Student: The target is the putative RNase MJ1380 from Methanocaldococcus jannaschii: MSKRDVKAFLYDILESANDVIEFTKDIDYNEFINNKMIRYAVIRALEIIGEASRYINNDFREKFPNVPWKEMVGLRNILIHKYFGIDYILLWKIVKEDVPKIKKEVEIV

The starting binder is an antibody Fv: VH: EVQLVQSGAEVKKPGASVKVSCKASGYDFTRYDIHWVRQAPGQGLEWIGYISPHNGETTYARKFQGRVTMTADTSTSTVYMELSSLRSEDTAVYYCARTNGLFGDAFDYWGQGTLVTVSS VL: DVQVTQSPSSLSASVGDRVTITCRSSQSIDDNDPGNSLSWYLHKPGKAPQLLIYEASIRDSGVPDRFSGSGSGTDFTLTISSLQPEDFATYYCQQESTDGSTFGQGTKVEIK

The two are predicted to dock like this:
Amino acid sequence: MSKRDVKAFLYDILESANDVIEFTKDIDYNEFINNKMIRYAVIRALEIIGEASRYINNDFREKFPNVPWKEMVGLRNILIHKYFGIDYILLWKIVKEDVPKIKKEVEIV
Amino acid sequence: EVQLVQSGAEVKKPGASVKVSCKASGYDFTRYDIHWVRQAPGQGLEWIGYISPHNGETTYARKFQGRVTMTADTSTSTVYMELSSLRSEDTAVYYCARTNGLFGDAFDYWGQGTLVTVSS
Amino acid sequence: DVQVTQSPSSLSASVGDRVTITCRSSQSIDDNDPGNSLSWYLHKPGKAPQLLIYEASIRDSGVPDRFSGSGSGTDFTLTISSLQPEDFATYYCQQESTDGSTFGQGTKVEIK
């Protein structure tokens, strides 16, 4: 993978993380669960983080071990095995706790 | 510091049930699924099923449908696997394992294993 | 159910050898689709399995770079580029799909 290709995937990750933060910055949990458009947008942004993360090669990942690569890759599966839909409490925790960490660590790359 | 600590070895007779516990620590218990995998003597690894601790949802391998029940207790960060109608071929080491990351499909942290022996 | 079959069932090798283990699935595993994945584990007697590779080709944290995974569809390969003394173990592939999870029967790598 060329150096330019890795930058494109990192940009997609950062853009999606920023989108999640922006979509949710001025709302609380009750507003979140009552806004289907924001939840759909957040879920899609999380899936993009997961999909883009799969394309980062092993050598690059090993250079930046503080980035939570396997947490990020798993996000592409956010809707899988959710027969009764995603748990909104879990989704909210990811939005408020994991996404800021992803942004912080990927920005440093 | 992620740890999964399982209950001790069990000896059971055919037709009995066994309940193996798996206590999780070092992470947010509700964020990751717990899978159960066994290995009979001289055999490979065999997937049994999983439980999602945050809502109690389970999926079991077809072979174990009707004989296995998995439950989770979030107050103690513990999952349980109960296997009923035991047979001699259920003699195995039983492992619990955590998924590798948010909604991950592989298992990066494993319990130490619990030997269940079924003998007449 | 999806079944996965490993080849060979066992092999003998010396330190420094290149080792290749294959995993064949009864159904296509497209790891570009969410919920479909292929992983590789190392297992030694008396120890829990150790994750080596997930998502067909991603090395888990701390796994030496002599381990690599490749493949898609029905055919997947684990390669150990230069076998070390600690690599004598049984290796398992694992598929995950929306129908559940399945392990291969294992490949025992023995010292020659």
């Amino acid at each position: 993978m060329s150096k330019r290709d890795v930058k494109a995937f990192l940009y997609d990750i950062l853009e999606s993380a920023n989108d999640v933060i922006e979509f949710t910055k001025d709302i609380d949990y009750n507003e979140f669960i009552n806004n289907k458009m924001i939840r759909y947008a957040v879920i899609r942004a999380l899936e993009i983080i997961g999909e883009a993360s799969r394309y980062i090669n092993n050598d690059f990942r090993e250079k930046f071990p503080n980035v939570p690569w396997k947490e990020m890759v798993g996000l592409r599966n956010i809707l899988i095995h959710k027969y009764f839909g995603i748990d909104y409490i879990l989704l909210w925790k990811i939005v408020k706790e994991d996404v800021p960490k992803i942004k912080k660590e990927v920005e440093i790359v | 510091e992620v740890q999964l600590v399982q209950s001790g070895a069990e000896v059971k007779k055919p037709g009995a049930s066994v309940k193996v516990s798996c206590k999780a620590s070092g992470y947010d218990f509700t964020r990751y699924d717990i899978h159960w995998v066994r290995q009979a003597p001289g055999q490979g690894l065999e997937w049994i099923g999983y439980i999602s601790p945050h809502n109690g949802e389970t999926t079991y391998a077809r072979k174990f449908q009707g004989r296995v029940t998995m439950t989770a207790d979030t107050s103690t960060s513990t999952v349980y696997m109960e296997l009923s109608s035991l047979r001699s071929e259920d003699t195995a080491v039983y492992y619990c394992a955590r998924t590798n990351g948010l909604f991950g499909d592989a298992f990066d942290y494993w319990g130490q294993g619990t030997l269940v022996t079924v003998s007449s | 159910d999806v079944q996965v079959t490993q080849s060979p069932s066992s092999l003998s090798a010396s330190v420094g050898d290149r080792v290749t283990i294959t995993c064949r699935s009864s159904q296509s595993i497209d790891d570009n689709d969410p919920g479909n994945s292929l992983s590789w584990y190392l297992h030694k007697p008396g120890k829990a399995p150790q994750l080596l590779i997930y998502e067909a080709s991603i090395r888990d944290s701390g796994v030496p770079d002599r381990f690599s995974g490749s493949g898609s569809g029905t055919d997947f390969t684990l390669t150990i580029s230069s076998l070390q003394p600690e690599d004598f173990a049984t290796y398992y592939c694992q598929q995950e799909s929306t129908d559940g999870s399945t392990f291969g029967q294992g490949t025992k790598v023995e010292i020659k």

Where do they meet?

Tutor: On a mostly helical surface. Every structure and binding outcome here is a computed prediction, not a measurement. Numbering is sequential along each chain; binder residues carry VH or VL, and unlabelled residues are the target's. CDR-H3 lies against Leu75, Ile78, Leu90 and Ile94, with charged contacts around it.

Student: Evaluate VL proline 34 and glycine 35 both to phenylalanine, with VL serine 61 to aspartate: better, worse or equivalent? The proline rests on Ile80, the glycine backbone bonds to Asn77, and the serine grazes Lys70.

Tutor: A slightly worse binder, as predicted. VL Phe35 spreads over Leu79 through Tyr83 and VL Asp61 pairs with Lys70, but hydrogen bonds to Asn77 disappear, which may outweigh those gains.

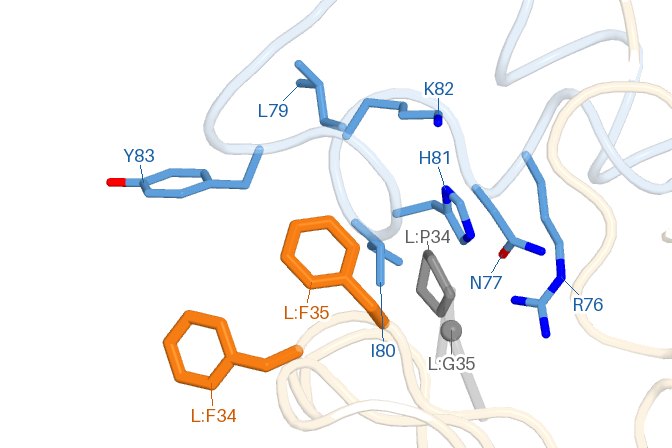
VL glycine 35 and proline 34 to phenylalanine near Asn77 and Ile80, with old side chains gray, new ones orange and target residues blue. These views use one predicted model apiece and draw its polar contacts as dashes; a bond that most other predictions lack is treated as absent in the text.

Student: Is binding better after VH glutamate 57 to glutamine, VH leucine 102 to tyrosine and VL asparagine 32 to aspartate? The glutamate touches Phe84; the leucine, Glu71, Leu75 and Asp98; the asparagine, Arg54.

Tutor: No, it's predicted to be slightly worse. VH Tyr102 hydrogen-bonds to Asp98 and VL Asp32 pairs with Arg54, while the backbone bond to Glu71 goes. These contacts don't clearly explain the dip.

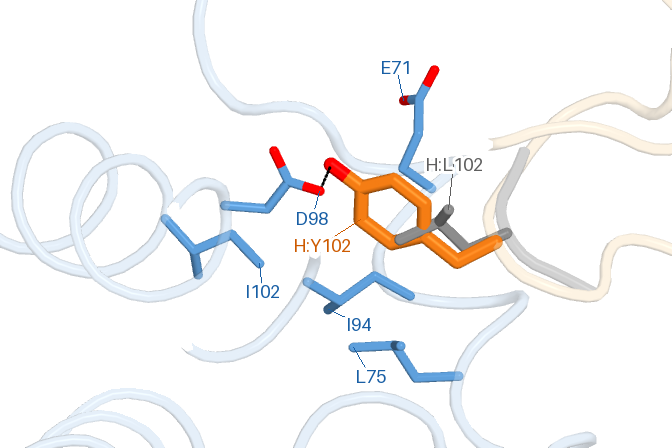
VH leucine 102 to tyrosine, beside Glu71, Leu75 and Asp98.

Student: Identify the impact of VH histidine 54 to valine, VH phenylalanine 103 to serine and VL glutamate 96 to histidine. The old histidine meets Lys82, Asp87 and Leu90, the phenylalanine covers the hydrophobic patch, and the glutamate brushes His81.

Tutor: Predicted binding strength falls sharply. VL His96 bonds to His81, but VH Ser103 hardly reaches the target. Uncovering the patch is the likeliest cost.

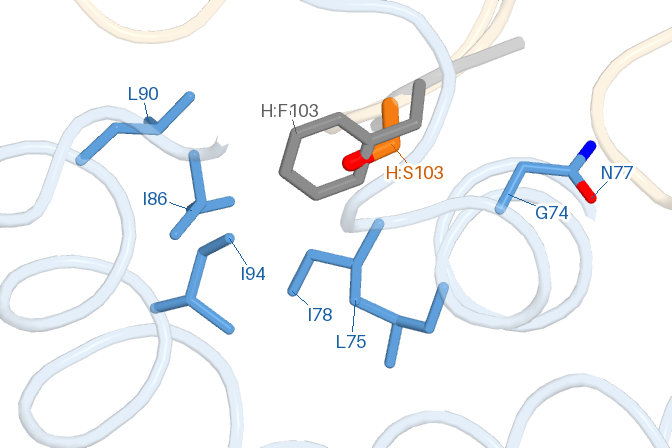
VH phenylalanine 103 to serine, facing Leu75, Ile78, Leu90 and Ile94.

Student: Would binding stay the same with VH arginine 31 to leucine, VH asparagine 100 to valine and VL serine 97 to glutamate? The arginine pairs with Glu97 and Asp98; the others skim Lys70 and His81, respectively.

Tutor: No, it is expected to decrease. VH Leu31 leans on Lys93 and VH Val100 on Lys70, probably a poor exchange for the lost salt bridges.

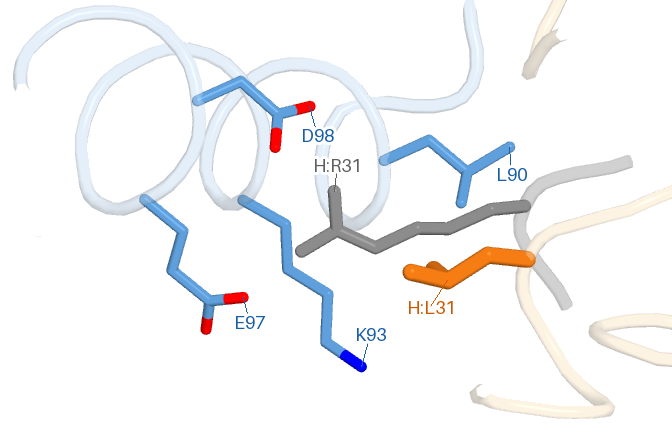
VH arginine 31 to leucine, near Lys93, Glu97 and Asp98.

Student: Would VH asparagine 100 to tyrosine, VL aspartate 31 to tryptophan and VL tyrosine 54 to glutamine strengthen the grip? The aspartate holds Arg54 and Arg76; the others sit by Lys70.

Tutor: No, modelled binding stays roughly where it was. VL Trp31 lies against Tyr55, while VH Asp105 picks up Arg54 and VH Tyr100 bonds to Lys70, perhaps replacing what VL gives up.

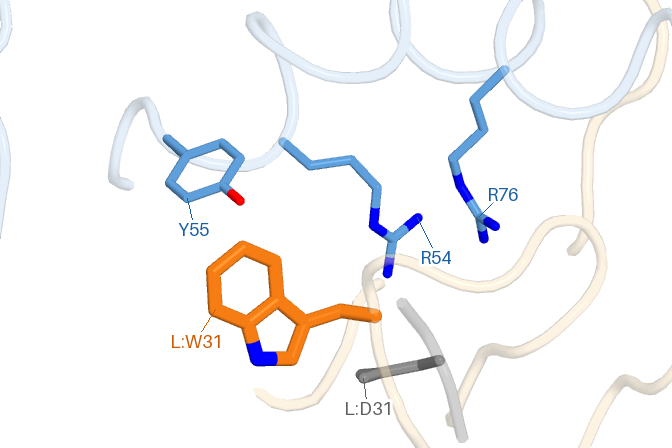
VL aspartate 31 to tryptophan, beside Arg54, Tyr55 and Arg76.

Student: Evaluate VH glutamate 57 to valine, VH phenylalanine 103 to glutamine and VL arginine 59 to lysine. The first two touch Phe84 and the hydrophobic patch; the arginine, in CDR-L2, holds Asn58, Asp59 and Glu62.

Tutor: A far worse binder, by prediction. Its placement is too uncertain to read contacts from, though a polar amide plausibly suits the patch badly.

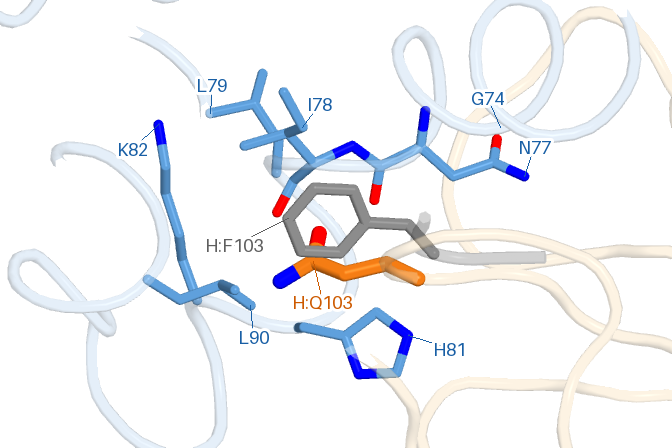
VH phenylalanine 103 to glutamine, near Asn77, Ile78 and Leu90.

Student: Is binding better after VL aspartate 33 to glutamine, VL glutamate 55 to aspartate and VL arginine 59 to phenylalanine? The aspartate's backbone bonds to Arg76, the glutamate bridges Arg54 and Arg76, and the arginine bridges Asp59 and Glu62.

Tutor: No, it's computed to be much worse, with no dependable binding arrangement. Shortening one charged side chain and removing another may undo the VL salt bridges.

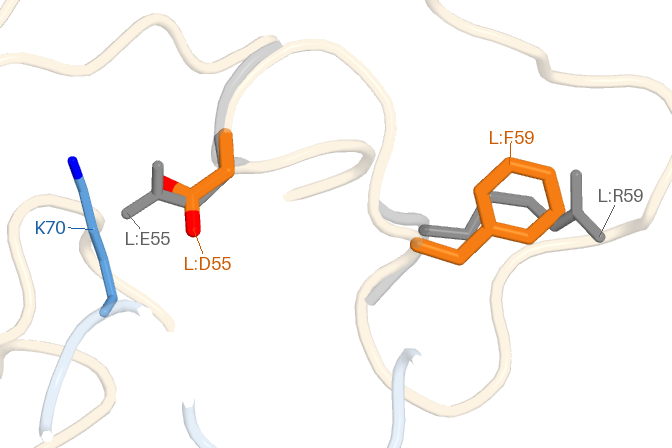
VL glutamate 55 to aspartate and arginine 59 to phenylalanine, with Lys70 drawn and the old binder overlaid on the new pose.

Student: What is the impact of VH glutamate 57 to phenylalanine, VL asparagine 32 to phenylalanine and VL proline 34 to lysine? They contact Phe84, Arg54 and Ile80, respectively.

Tutor: Predicted binding strength drops steeply. The antibody can't be placed reliably, so no contact singles out a culprit.

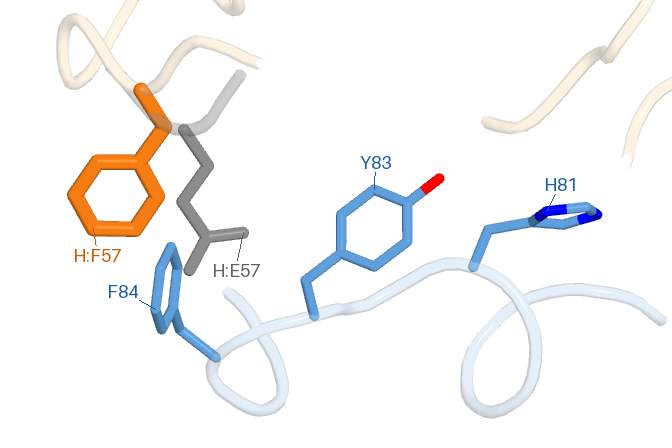
VH glutamate 57 to phenylalanine, near His81, Tyr83 and Phe84.

Student: If VH asparagine 100 to proline, VH phenylalanine 103 to tyrosine and VL isoleucine 58 to leucine were the only differences, would binding hold steady? The asparagine grazes Lys70, the ring covers the patch, and the isoleucine touches Arg61 and Val73.

Tutor: Yes, it is expected to stay about the same. VH Tyr103 keeps Asn77, Ile78 and Ile94, VL Leu58 keeps its neighbours, and VH Pro100 meets Lys70. The patch seems to accept either ring.

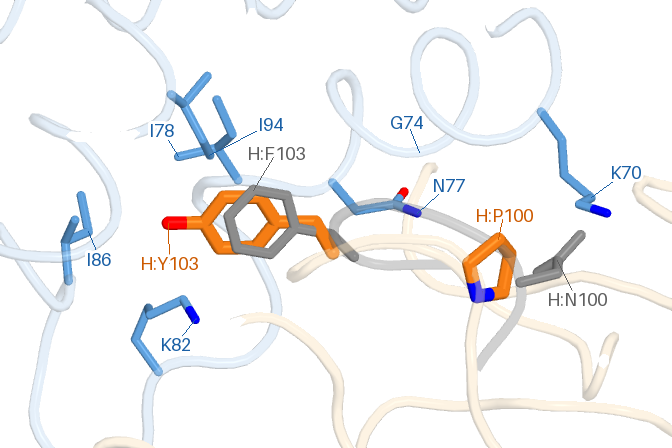
VH phenylalanine 103 to tyrosine and asparagine 100 to proline, with Lys70, Ile78 and Ile94.

Student: Would VH tyrosine 50 to glutamine, VH histidine 54 to glutamate and VL arginine 59 to histidine tighten the grip? The tyrosine touches His81; the histidine, Lys82, Asp87 and Leu90; the arginine, Asp59 and Glu62.

Tutor: No, the modelled grip weakens greatly, and the pose becomes uncertain. An acid beside Asp87 and the missing arginine could both contribute.

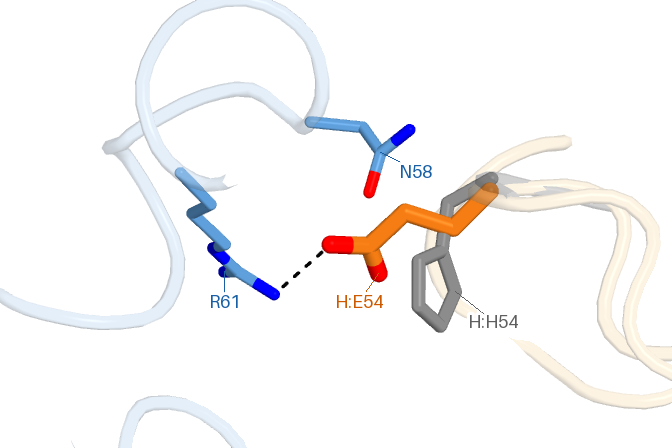
VH histidine 54 to glutamate, with Asn58 and Arg61 drawn and the old binder superimposed on the new pose.

Student: Evaluate VL aspartate 31 to proline, VL asparagine 32 to aspartate and VL isoleucine 58 to leucine. The first two, in CDR-L1, engage Arg54; the isoleucine meets Arg61 and Val73.

Tutor: A better binder in the prediction, and all three swaps pass into the incumbent. The Arg54 salt bridge moves to VL Asp32, VL Pro31 keeps the backbone bonds, and VL Tyr54 gains a bond to Arg61. Proline may steady the loop, but its effect isn't isolated.

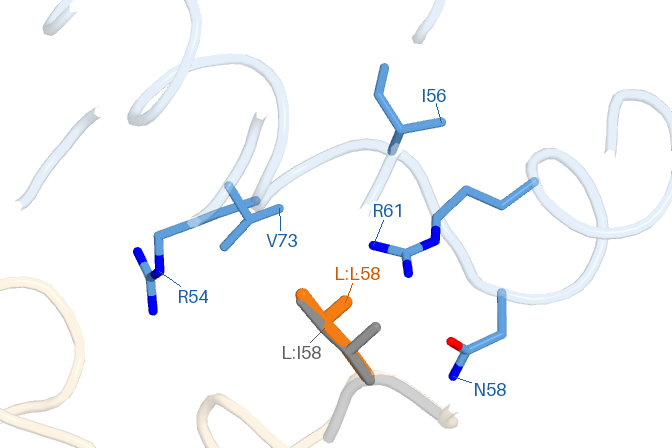
VL isoleucine 58 to leucine, beside Arg61 and Val73.

Student: Does binding improve on that incumbent after VH glutamate 57 and phenylalanine 103 both to glycine, with VL serine 97 to tyrosine? The glutamate touches Tyr83 and Phe84, the ring fills the patch, and the serine brushes His81.

Tutor: No, it's predicted to be worse. VH Gly103 only skims the surface, and the other two make no lasting contact. The vacated patch probably matters most.

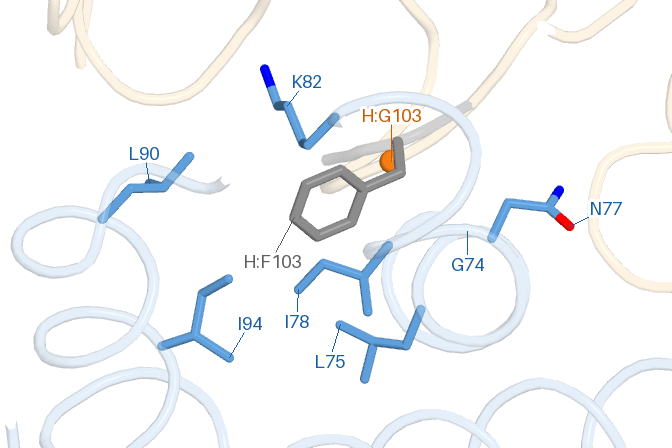
VH phenylalanine 103 to glycine, facing Leu75, Ile78, Leu90 and Ile94.

Student: Identify the impact of VH arginine 31 to lysine, VH phenylalanine 103 to tyrosine and VH aspartate 108 to glutamate. The arginine bridges Glu97 and Asp98, the ring occupies the patch, and the aspartate pairs with Lys70.

Tutor: Computed binding strength increases, making this design the incumbent. Those interactions survive, while VH Lys31 adds packing against Lys93 and VH Glu108 against Lys70. Similar chemistry with a different reach may simply fit better.

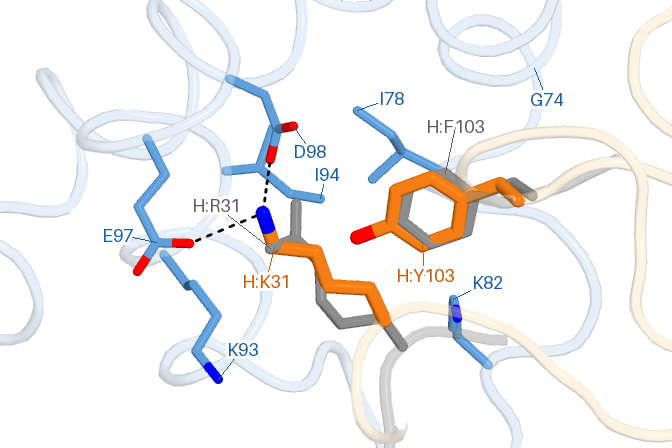
VH phenylalanine 103 to tyrosine and arginine 31 to lysine, with Ile78, Lys93, Glu97 and Asp98.

Student: Would binding remain the same with VH lysine 31 to tyrosine, VH asparagine 55 to tyrosine and VH leucine 102 to lysine? The lysine pairs with Glu97 and Asp98, the asparagine grazes Asp87, and the leucine touches Glu71, Leu75, Ile94 and Asp98.

Tutor: No, it is expected to decrease. VH Lys102 bridges Glu71 and Asp98, but VH Tyr31 forms no salt bridges, and bringing a charge against Leu90 and Ile94 may be costly.

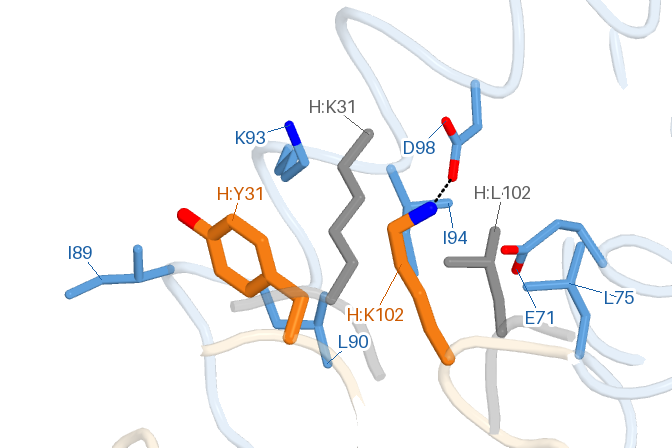
VH leucine 102 to lysine and lysine 31 to tyrosine, near Glu71, Leu90, Ile94 and Asp98.

Student: Would VH glutamate 57 to threonine, VL proline 34 to tryptophan and VL arginine 59 to serine strengthen the hold? The first two touch Phe84 and Ile80; the arginine holds Asn58, Asp59 and Glu62.

Tutor: No, the predicted hold weakens. VL Trp34 still meets Ile80, but VH Thr57 loses Phe84 and VL Ser59 bonds only to Asn58. Abandoning the acidic pair is a likely cause.

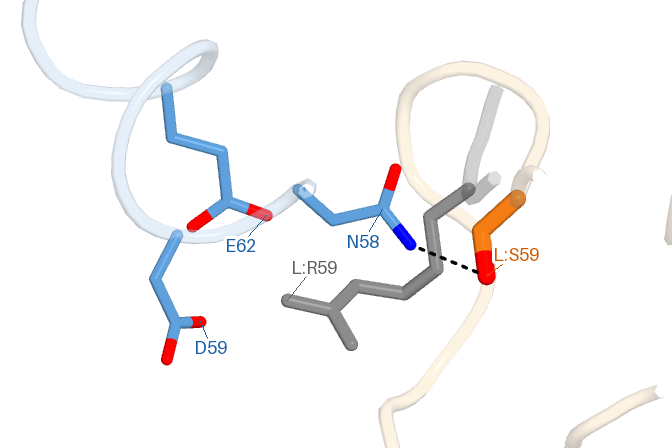
VL arginine 59 to serine, beside Asn58, Asp59 and Glu62.

Student: Evaluate VH histidine 54 to tyrosine, VH tyrosine 103 to isoleucine and VH aspartate 105 to tyrosine. The histidine bonds to Asp87, the tyrosine spans the patch, and the aspartate bonds to Asn77.

Tutor: A worse binder, as modelled. VH Tyr54 shifts to Ile89, VH Tyr105 lies on Asn77 and His81, and VH Ile103 misses Leu75, Leu90 and Ile94. Hydrophobicity without a ring's reach appears insufficient.

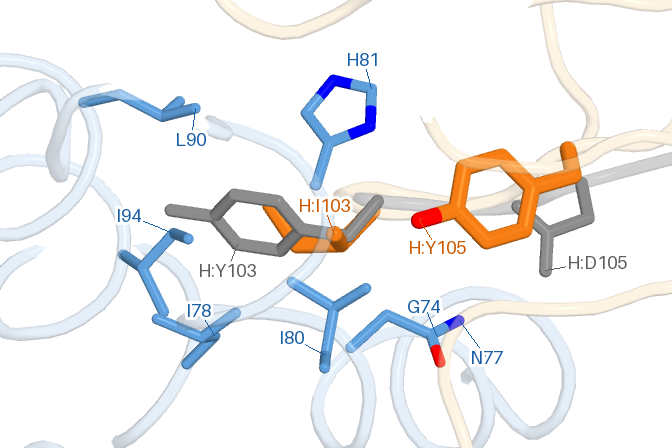
VH tyrosine 103 to isoleucine and aspartate 105 to tyrosine, near Asn77, Ile78 and His81.

Student: Is binding better after VH histidine 54 to serine, VH asparagine 100 to alanine and VH leucine 102 to phenylalanine? The histidine meets Asp87 and Leu90, the asparagine skims Lys70 and Glu71, and the leucine touches Glu71, Leu75, Ile94 and Asp98.

Tutor: Better, yes, by prediction, and this becomes the incumbent. VH Ser54 keeps the Asp87 bond, VH Ala100 rests against Lys70, and VH Phe102 has the leucine's neighbours. A larger, wholly nonpolar side chain may fill that space better, though any of the swaps could contribute.

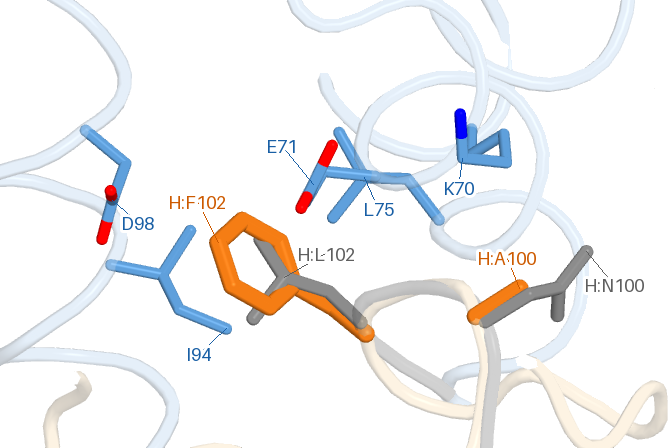
VH leucine 102 to phenylalanine and asparagine 100 to alanine, with Lys70, Leu75 and Ile94.

Student: What is the impact of VL proline 31 to lysine, VL serine 97 to histidine and VL threonine 98 to serine? The proline's backbone bonds to Arg54 and Arg76, the serine's to His81, and the threonine brushes Ile80 and His81.

Tutor: Predicted binding strength is about unchanged, so the incumbent stays. VL Lys31 keeps the Arg76 bond but puts a like charge near Arg54. New VH hydrogen bonds to His81 and Tyr83 may compensate.

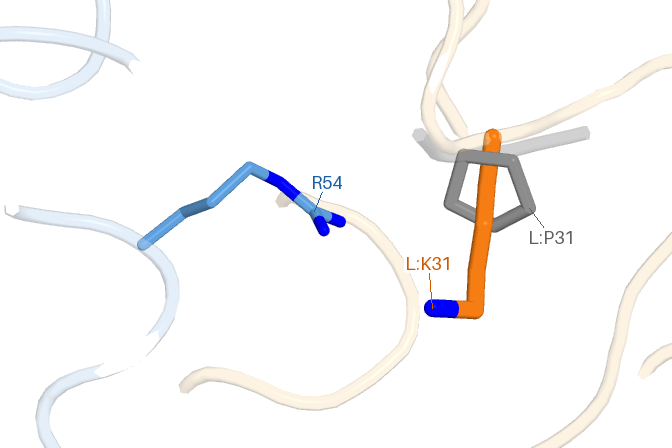
VL proline 31 to lysine, beside Arg54.

Student: Would binding remain the same with VL glycine 35 to serine, and VL serine 97 and threonine 98 both to glutamine? The glycine's backbone bonds to Asn77; the other two sit by His81.

Tutor: Yes, roughly the same in the prediction. Both glutamines make backbone bonds to His81, perhaps offsetting bonds lost at Asn77 and Arg76. The swaps aren't kept.

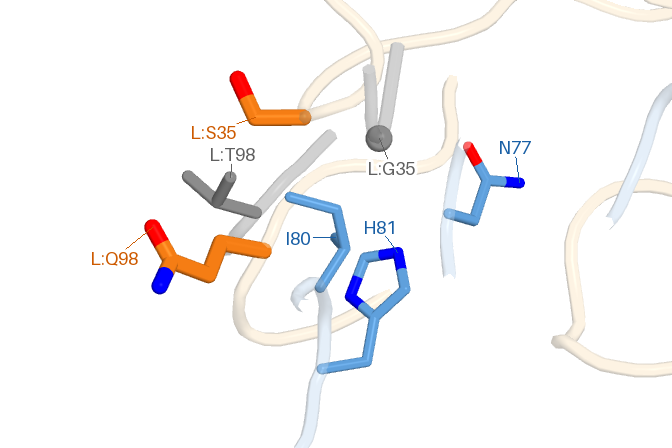
VL glycine 35 to serine and threonine 98 to glutamine, near Asn77, Ile80 and His81.

Student: Which design is best overall?

Tutor: The incumbent, with this sequence: VH: EVQLVQSGAEVKKPGASVKVSCKASGYDFTKYDIHWVRQAPGQGLEWIGYISPSNGETTYARKFQGRVTMTADTSTSTVYMELSSLRSEDTAVYYCARTAGFYGDAFEYWGQGTLVTVSS VL: DVQVTQSPSSLSASVGDRVTITCRSSQSIDPDDPGNSLSWYLHKPGKAPQLLIYEASLRDSGVPDRFSGSGSGTDFTLTISSLQPEDFATYYCQQESTDGSTFGQGTKVEIK

It carries VL Pro31, Asp32 and Leu58, and VH Lys31, Ser54, Ala100, Phe102, Tyr103 and Glu108. It is predicted to bind far better than the start, with a confidently modelled interface.

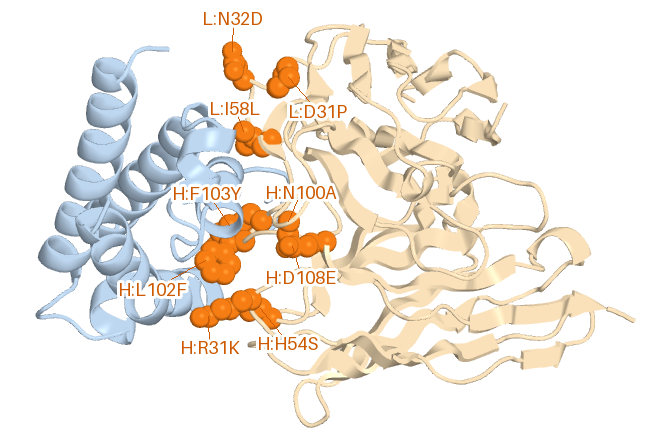
The final complex, with the target pale blue, the binder pale orange and side chains that differ from the start as orange spheres.

Student: So what does this target want from a binder?

Tutor: The swaps come in groups, so each preference is an inference. At the centre, the predictions favor aromatic rings against Leu75, Ile78, Leu90 and Ile94: phenylalanine at VH 102, and tyrosine or phenylalanine at VH 103.

Around that, they favor complementary charges: lysine or arginine at VH 31 for Glu97 and Asp98, an acid at VH 108 for Lys70, VL Glu55 for Arg54 and Arg76, a CDR-L1 aspartate for Arg54, and VL Arg59 for Asp59 and Glu62. The best design also keeps the CDR-L1 backbone bonded to Arg76 and Asn77.

They disfavor a non-aromatic residue at VH 103, an uncharged one at VH 31, and possibly lysine at VH 102. Every design replacing VL Arg59 or VH Glu57 also fares worse, though the glutamate's role is less clear. Extra contacts at the rim don't appear to make up for leaving the hydrophobic patch uncovered.